Researcher: The target is a DUF4440 domain-containing protein from Rhodobacterales, possibly just one domain of it, and the binder is a 70-residue minibinder.

Target sequence: MTDTKDCAALQAREHARCAALMAGDAEALDPMLADDLVHIHLNGMADGKASYLAGVRDAYRFRGLSRGDLTIRSYGDFAVMTGPLSQQLEVLSTGQVMDVRAMTTQTWLRQSGEWVLNTCHSTPLQS

Starting binder: GPRYRFELVEDEDEVRLYAYDERGEVVLSARGESYEKLRRLKEALERGEDTKELREFLKYSAIDFEELRR

A model of the two together, with the target as the first chain:
């Protein structure tokens, strides 16, 4: 059974994570991520925390980033979040904008009273 | 390549590059203002070039890099 306080906290943390991404603010993002983060991109390639943050700092800028309805299931200090993602990502070196729609699965850990993102896996949504 | 088909589309003030898998599903959607830049990107992808820049770019698509290079 998902705790209402856990749901609210995880919703707020995901909103803050998206805001940090939109701002290109790797310093704000860093404490929201587990040290052993695995981020699996749409094409199956995986980044760890350092590589993911380097991309946010130097390679990409979000021109748009929104979530649809998020489904959250919490289990003590562990939680699973699923839901749609829509983003428009600018590649800074070339100026091209990637349009991405995906369904994500994210896992979260509560560490020292704060939820941090542990894994994110995206699958493409068509149209 | 045989796994992916690429299409450049010019539309008013922007150029779009699409890739489709064997089922016809869109697996890459990119846009920009320069036809020449997107054309060069299309050709690099069609050749299966292996650069750090292309690997990073393809993370934001559903293109399997290893399938692209076959």
């Amino acid at each position: 059974m998902t705790d209402t306080k856990d749901c609210a906290a995880l919703q707020a943390r995901e909103h803050a994570r998206c805001a940090a991404l939109m701002a290109g603010d790797a310093e704000a993002l860093d404490p929201m991520l587990a040290d052993d983060l695995v981020h699996i991109h749409l094409n199956g390639m995986a980044d760890g925390k350092a590589s993911y943050l380097a991309g946010v700092r130097d390679a990409y800028r979000f021109r748009g980033l929104s979530r649809g309805d998020l489904t959250i299931r919490s289990y003590g200090d562990f939680a699973v979040m699923t839901g749609p993602l829509s983003q428009q990502l600018e590649v800074l070196s070339t100026g091209q904008v990637m349009d991405v729609r995906a369904m994500t699965t994210q896992t979260w850990l509560r560490q020292s009273g704060e939820w941090v993102l542990n894994t994110c896996h995206s699958t493409p949504l068509q149209s | 390549g045989p796994r992916y088909r690429f299409e450049l589309v010019e539309d008013e003030d922007e150029v779009r590059l699409y890739a489709y898998d064997e089922r016809g599903e869109v697996v890459l959607s990119a846009r920009g203002e320069s036809y020449e830049k997107l054309r060069r990107l299309k050709e690099a992808l069609e050749r299966g070039e292996d650069t750090k820049e292309l690997r990073e770019f393809l993370k934001y698509s559903a293109i399997d890099f290893e399938e692209l290079r076959r």

Where do they meet?

Modeller: Mostly on the target's strands. The binder's third strand pairs with target V97 and D99, while the end of its second helix and the following loop lie against target H41, L42, N43, M45 and P124. All structures and binding effects here are computed predictions, not laboratory measurements.

Researcher: Does the binder swap D64->E favour binding or disfavour it?

Modeller: Neither, the predictions suggest. Binder D64 sits in a loop with no lasting target contact. The longer glutamate only grazes target N43, and although binder I63 gains a backbone hydrogen bond to N43, no clear benefit follows. The parent sequence, meaning the best so far, is unchanged.

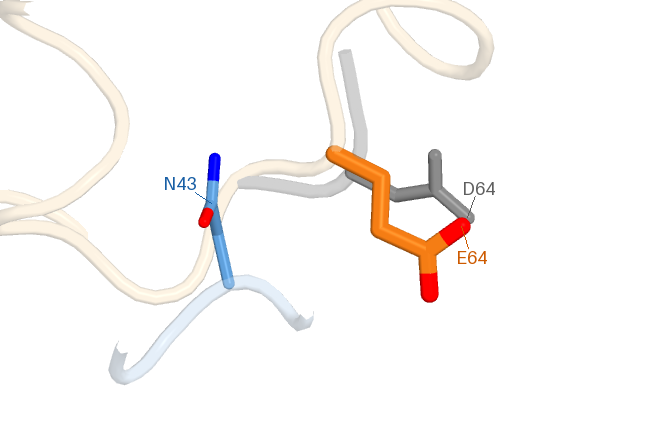
D64->E beside target N43, with the old side chain gray, the new one orange and target residues blue. These views use one predicted model apiece and draw its polar contacts as dashes; the description keeps to bonds found in a majority of the models.

Researcher: Is E56->F likely to be harmful to binding?

Modeller: No, likely beneficial. Binder E56, in the second helix, makes no persistent contact, whereas phenylalanine nestles against target A59, Y60 and V91. That largely nonpolar patch probably suits a hydrophobic ring better than a carboxylate. Binder K37 also gains a hydrogen bond to the backbone of target T94. This mutant becomes the parent sequence.

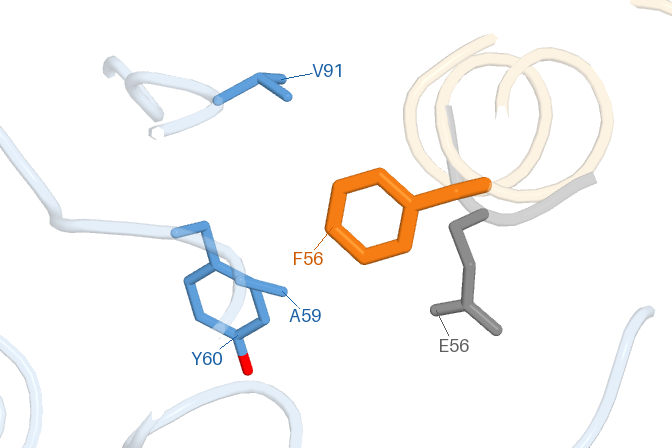
E56->F with target A59, Y60 and V91.

Researcher: With S61->D, would the binder hold the target more firmly?

Modeller: No, far less firmly, by prediction. Binder S61, in the loop after the second helix, forms a backbone-to-backbone hydrogen bond with target N43. The mutant has no reliable placement on the target. Aspartate could make the same bond, so its charge or size may be unsettling the loop. We keep serine.

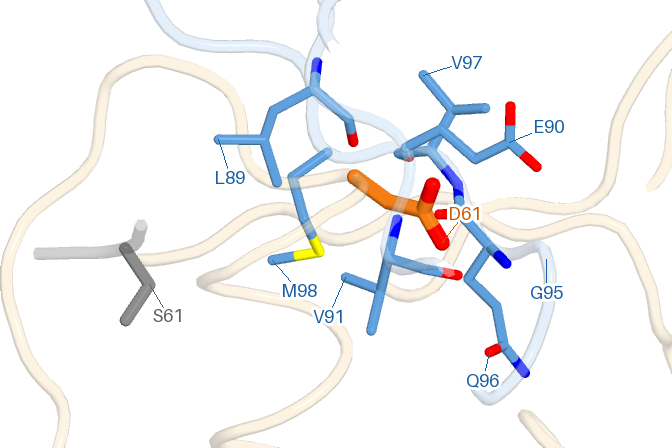
S61->D laid onto the earlier design's pose, with target L89 to V91 and G95 to M98.

Researcher: Does K59->Q favour binding or disfavour it?

Modeller: It is predicted to disfavour it. Binder K59, in the second helix, rests against target H41 and M45, bonds backbone to backbone with L42, and forms a salt bridge with D47. Neutral glutamine keeps everything but the salt bridge, which suggests the charge pairing matters. Lysine stays.

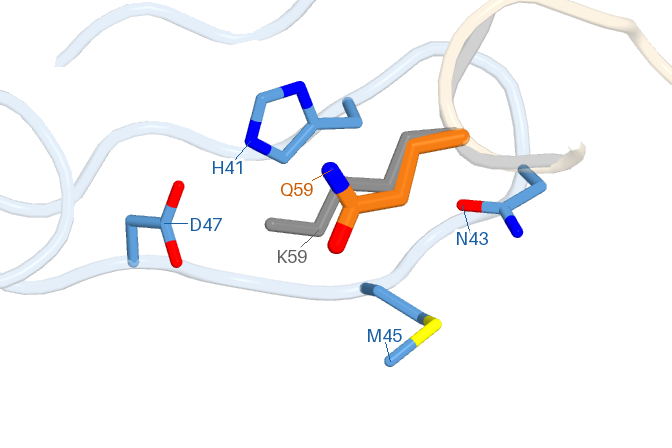
K59->Q with target H41, N43, M45 and D47.

Researcher: Is L38->V likely to harm binding?

Modeller: Yes, likely very harmful. Binder L38 reaches from the first helix to touch target Q96. With valine, no dependable complex emerges. Valine is shorter and less suited to helices, so it may weaken that contact or the binder's own fold. Leucine stays.

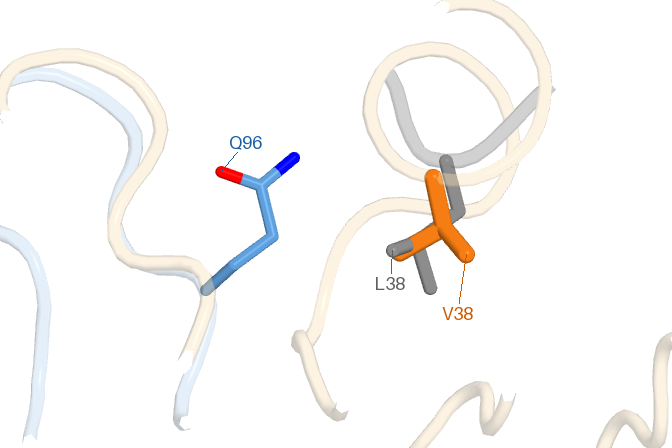
L38->V laid onto the earlier design's pose, with target Q96.

Researcher: Would Y60->R give a firmer hold?

Modeller: No, a weaker one is predicted. Binder Y60, at the end of the second helix, fits among target H41, Y60, L89 and M98. Arginine still touches L89 and M98 and hydrogen-bonds to H41, but loses the packing against H41 and the target's Y60. A flexible, charged chain probably fills this largely hydrophobic space less well than a ring. We keep tyrosine.

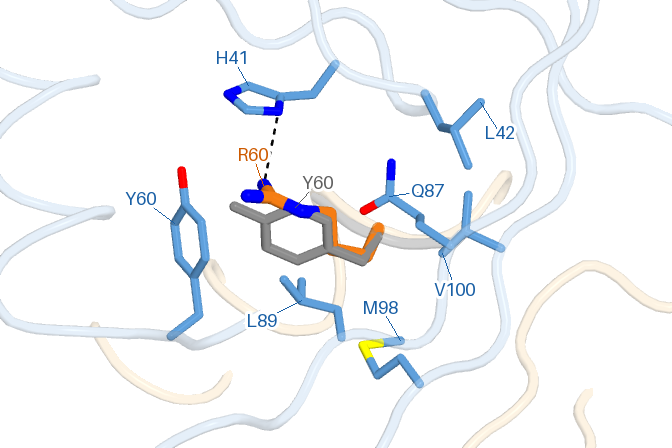
Y60->R with target H41, L42, Y60, Q87, L89, M98 and V100.

Researcher: Does I63->F help binding or hinder it?

Modeller: It hinders it greatly in the model. Binder position 63, in the loop, only brushes target N43 with either side chain, so the contacts don't explain the drop. Isoleucine stays.

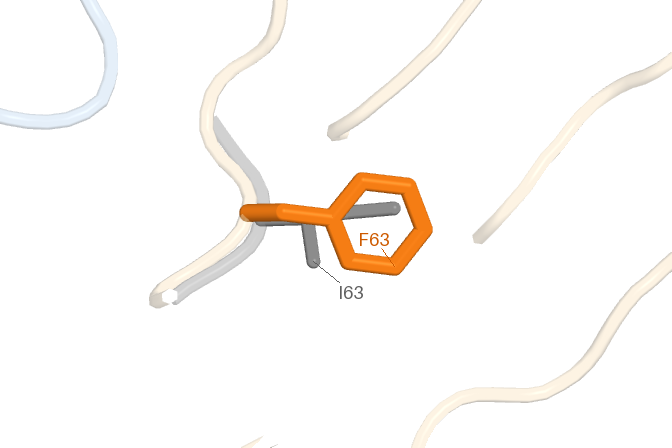
I63->F, with no target residue close enough to be drawn.

Researcher: Is K59->E likely to be harmful to binding?

Modeller: Yes, likely harmful. Glutamate keeps the binder's contacts with target H41, M45 and L42 and adds one with N43, but the salt bridge gives way to a negative charge near target D47. As with glutamine, losing the positive charge is the probable cost. The parent sequence keeps lysine.

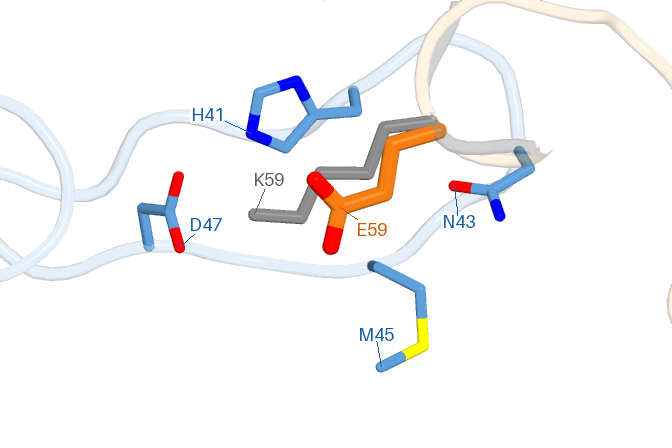
K59->E with target H41, N43, M45 and D47.

Researcher: With A30->E, would the binder grip more firmly?

Modeller: No, the predicted grip is far weaker. Binder A30 lies in the third strand, in light contact with target V97 and M98, and the mutant has no trustworthy docked position. A larger, charged side chain may not fit where the strands pair. Alanine stays.

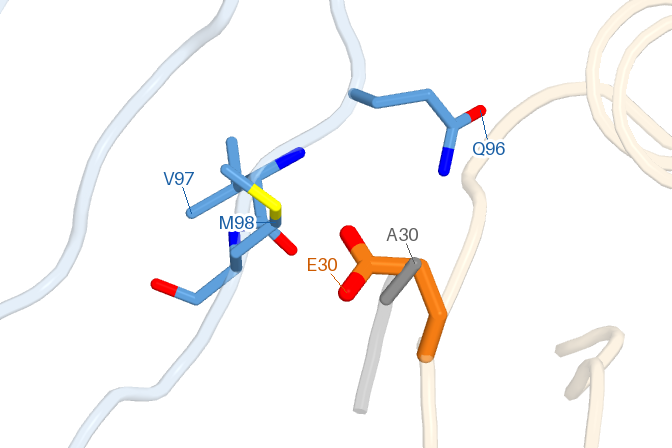
A30->E with target Q96, V97 and M98.

Researcher: Does A62->G favour binding or disfavour it?

Modeller: It strongly disfavours it, according to the predictions. Binder A62, in the loop, sets its methyl group against target P124. With glycine, the model finds no convincing arrangement. Removing the methyl may both cost that contact and loosen the loop. We keep alanine.

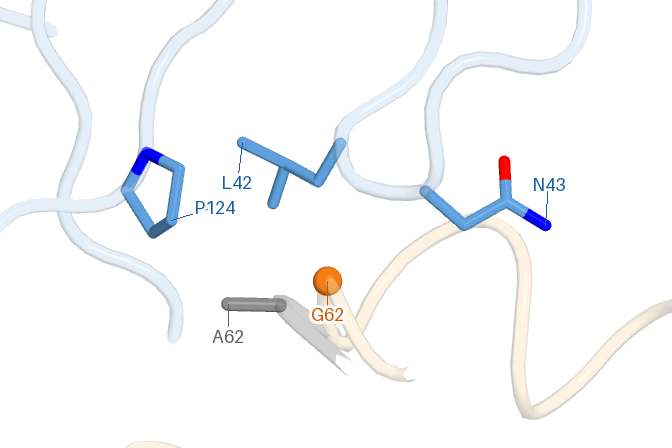
A62->G with target L42, N43 and P124.

Researcher: Is R31->W likely to damage binding?

Modeller: Yes, likely severely. Binder R31, in the third strand, bonds backbone to backbone with target V97, lies along V97 and D99, and forms a salt bridge with D99. Tryptophan would remove a like-charge approach to target R63, but it is bulky and cannot form the salt bridge, which may be why the mutant's placement is uncertain. Arginine stays.

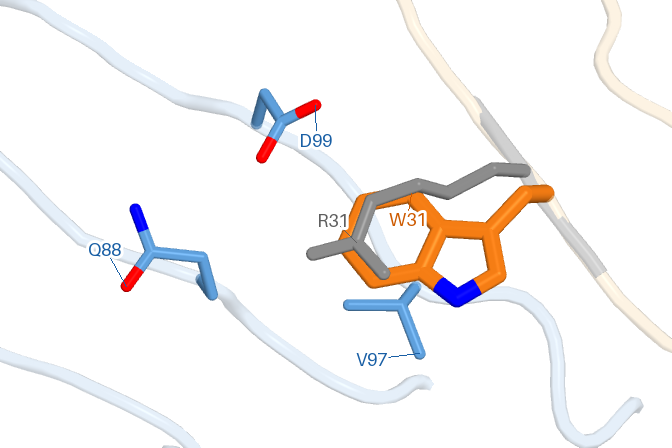
R31->W with target Q88, V97 and D99.

Researcher: Would F56->L make the binder hold on more firmly?

Modeller: Yes, more firmly, the model predicts. At binder position 56, leucine covers the same target A59, Y60 and V91 as phenylalanine and adds a backbone hydrogen bond to target Y60. Binder E53 now hydrogen-bonds to target S93 and touches T94, binder Y60 reaches target V100, and binder R31 is no longer close to target R63. The smaller hydrophobic side chain may let the helix settle better. This is the new parent sequence.

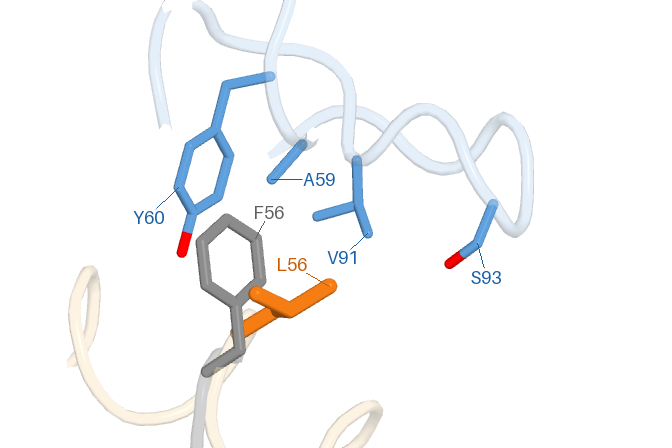
F56->L with target A59, Y60, V91 and S93.

Researcher: Does A62->P favour binding or disfavour it?

Modeller: The prediction is strongly unfavourable. Proline still meets target P124, and binder S29 and L41 gain contacts with target D99 and Q96, respectively. But binder E53 loses its bond to target S93, L56 leaves target V91, and R31 no longer lies along target D99. The rigid ring may reshape the loop and shift the binder. Alanine stays.

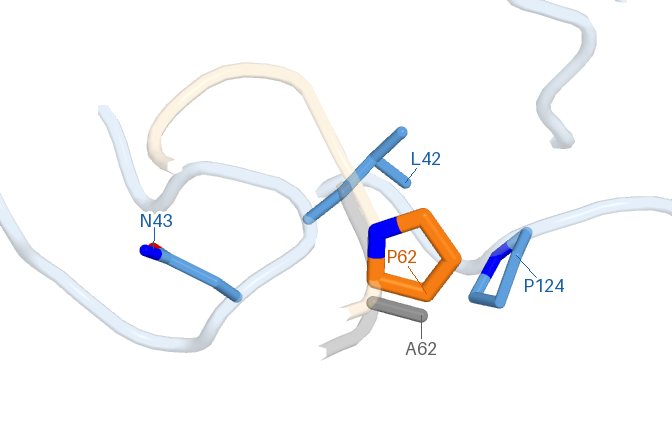
A62->P with target L42, N43 and P124.

Researcher: Is F57->W likely to be harmful to binding?

Modeller: Yes, likely harmful. Binder F57, in the second helix, sits against target V91, T94, Q96 and M98. Tryptophan touches the same residues, and binder K37 gains contact with Q96, so the contacts offer no clear reason. The larger ring may simply fit less well. We keep phenylalanine.

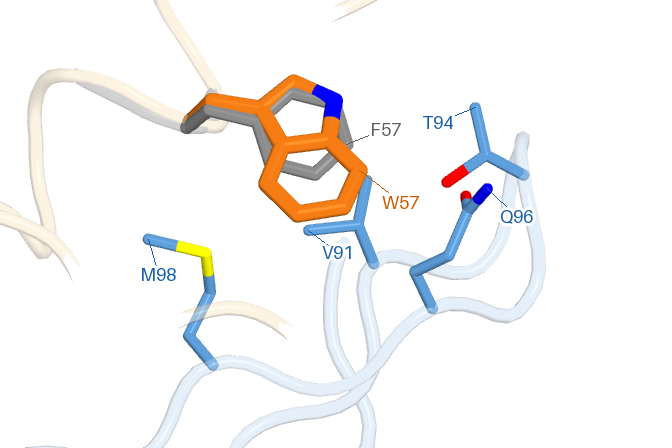
F57->W with target V91, T94, Q96 and M98.

Researcher: With Y60->G, would the hold be firmer?

Modeller: No, it is expected to be far weaker. The binder's tyrosine contacts target H41, Y60, L89, M98 and V100, whereas glycine only skims L42, M98 and V100. Binder K59 also loses its backbone bond to target L42, E53 its bond to target S93, and R31 its packing against target D99. The drop exceeds that with arginine, suggesting that filling this space supports the wider interface. Tyrosine stays.

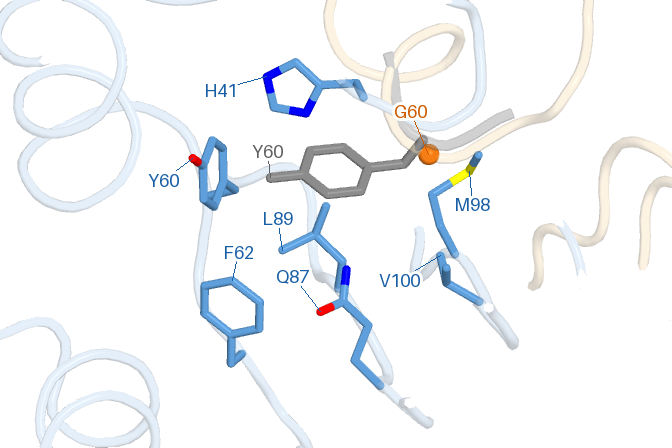
Y60->G with target H41, Y60, F62, Q87, L89, M98 and V100.

Researcher: Does A62->V help binding or hinder it?

Modeller: It hinders it greatly, by prediction. Valine retains the contact with target P124, but binder L28 parts from target M98, and binder E53 from target S93 and T94. Since glycine and proline also fare much worse, this position seems to need alanine's particular size and backbone preferences. The parent sequence is unchanged.

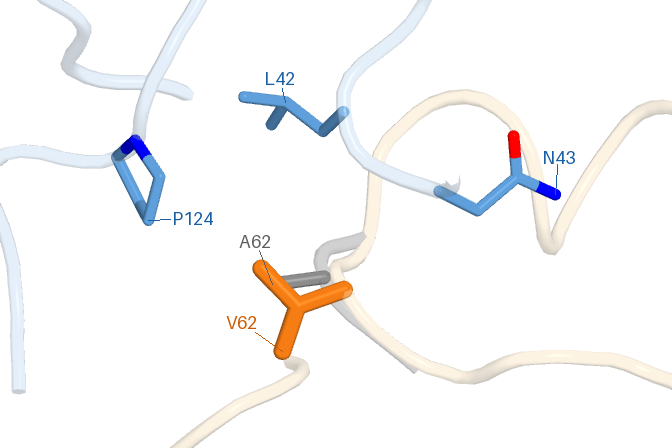
A62->V with target L42, N43 and P124.

Researcher: Which design is best overall?

Modeller: The one carrying E56->L, reached by way of phenylalanine. That is its only difference from the start, yet its predicted binding is far better and its interface is modelled with confidence.

Final binder: GPRYRFELVEDEDEVRLYAYDERGEVVLSARGESYEKLRRLKEALERGEDTKELRLFLKYSAIDFEELRR

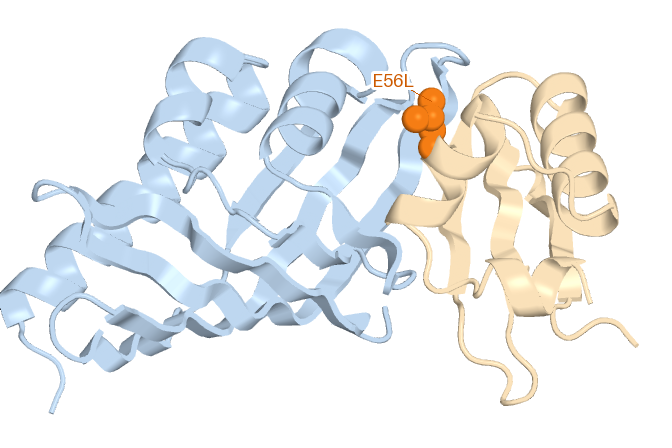
The final complex, with the target pale blue, the binder pale orange and the side chain that differs from the start as orange spheres.

Researcher: So what does this target want from a binder?

Modeller: The predictions favour hydrophobic coverage from the binder's second helix: leucine at 56 against target A59, Y60 and V91, phenylalanine at 57 against V91 and M98, and tyrosine at 60 among H41, Y60, L89, M98 and V100. They favour positive charges at binder 59 and 31, facing target D47 and D99. Backbone bonds from binder 29 and 31 to target D99 and V97, and from binder 58, 59 and 61 to target L42 and N43, appear to secure the two sides. Small residues suit binder A30, S61 and A62, and L38 and I63 are best kept.

They argue against acidic side chains at binder 30, 56, 59 and 61, larger aromatic ones at 31, 57 and 63, a neutral glutamine at 59, arginine or glycine at 60, valine at 38, and glycine, proline or valine at 62.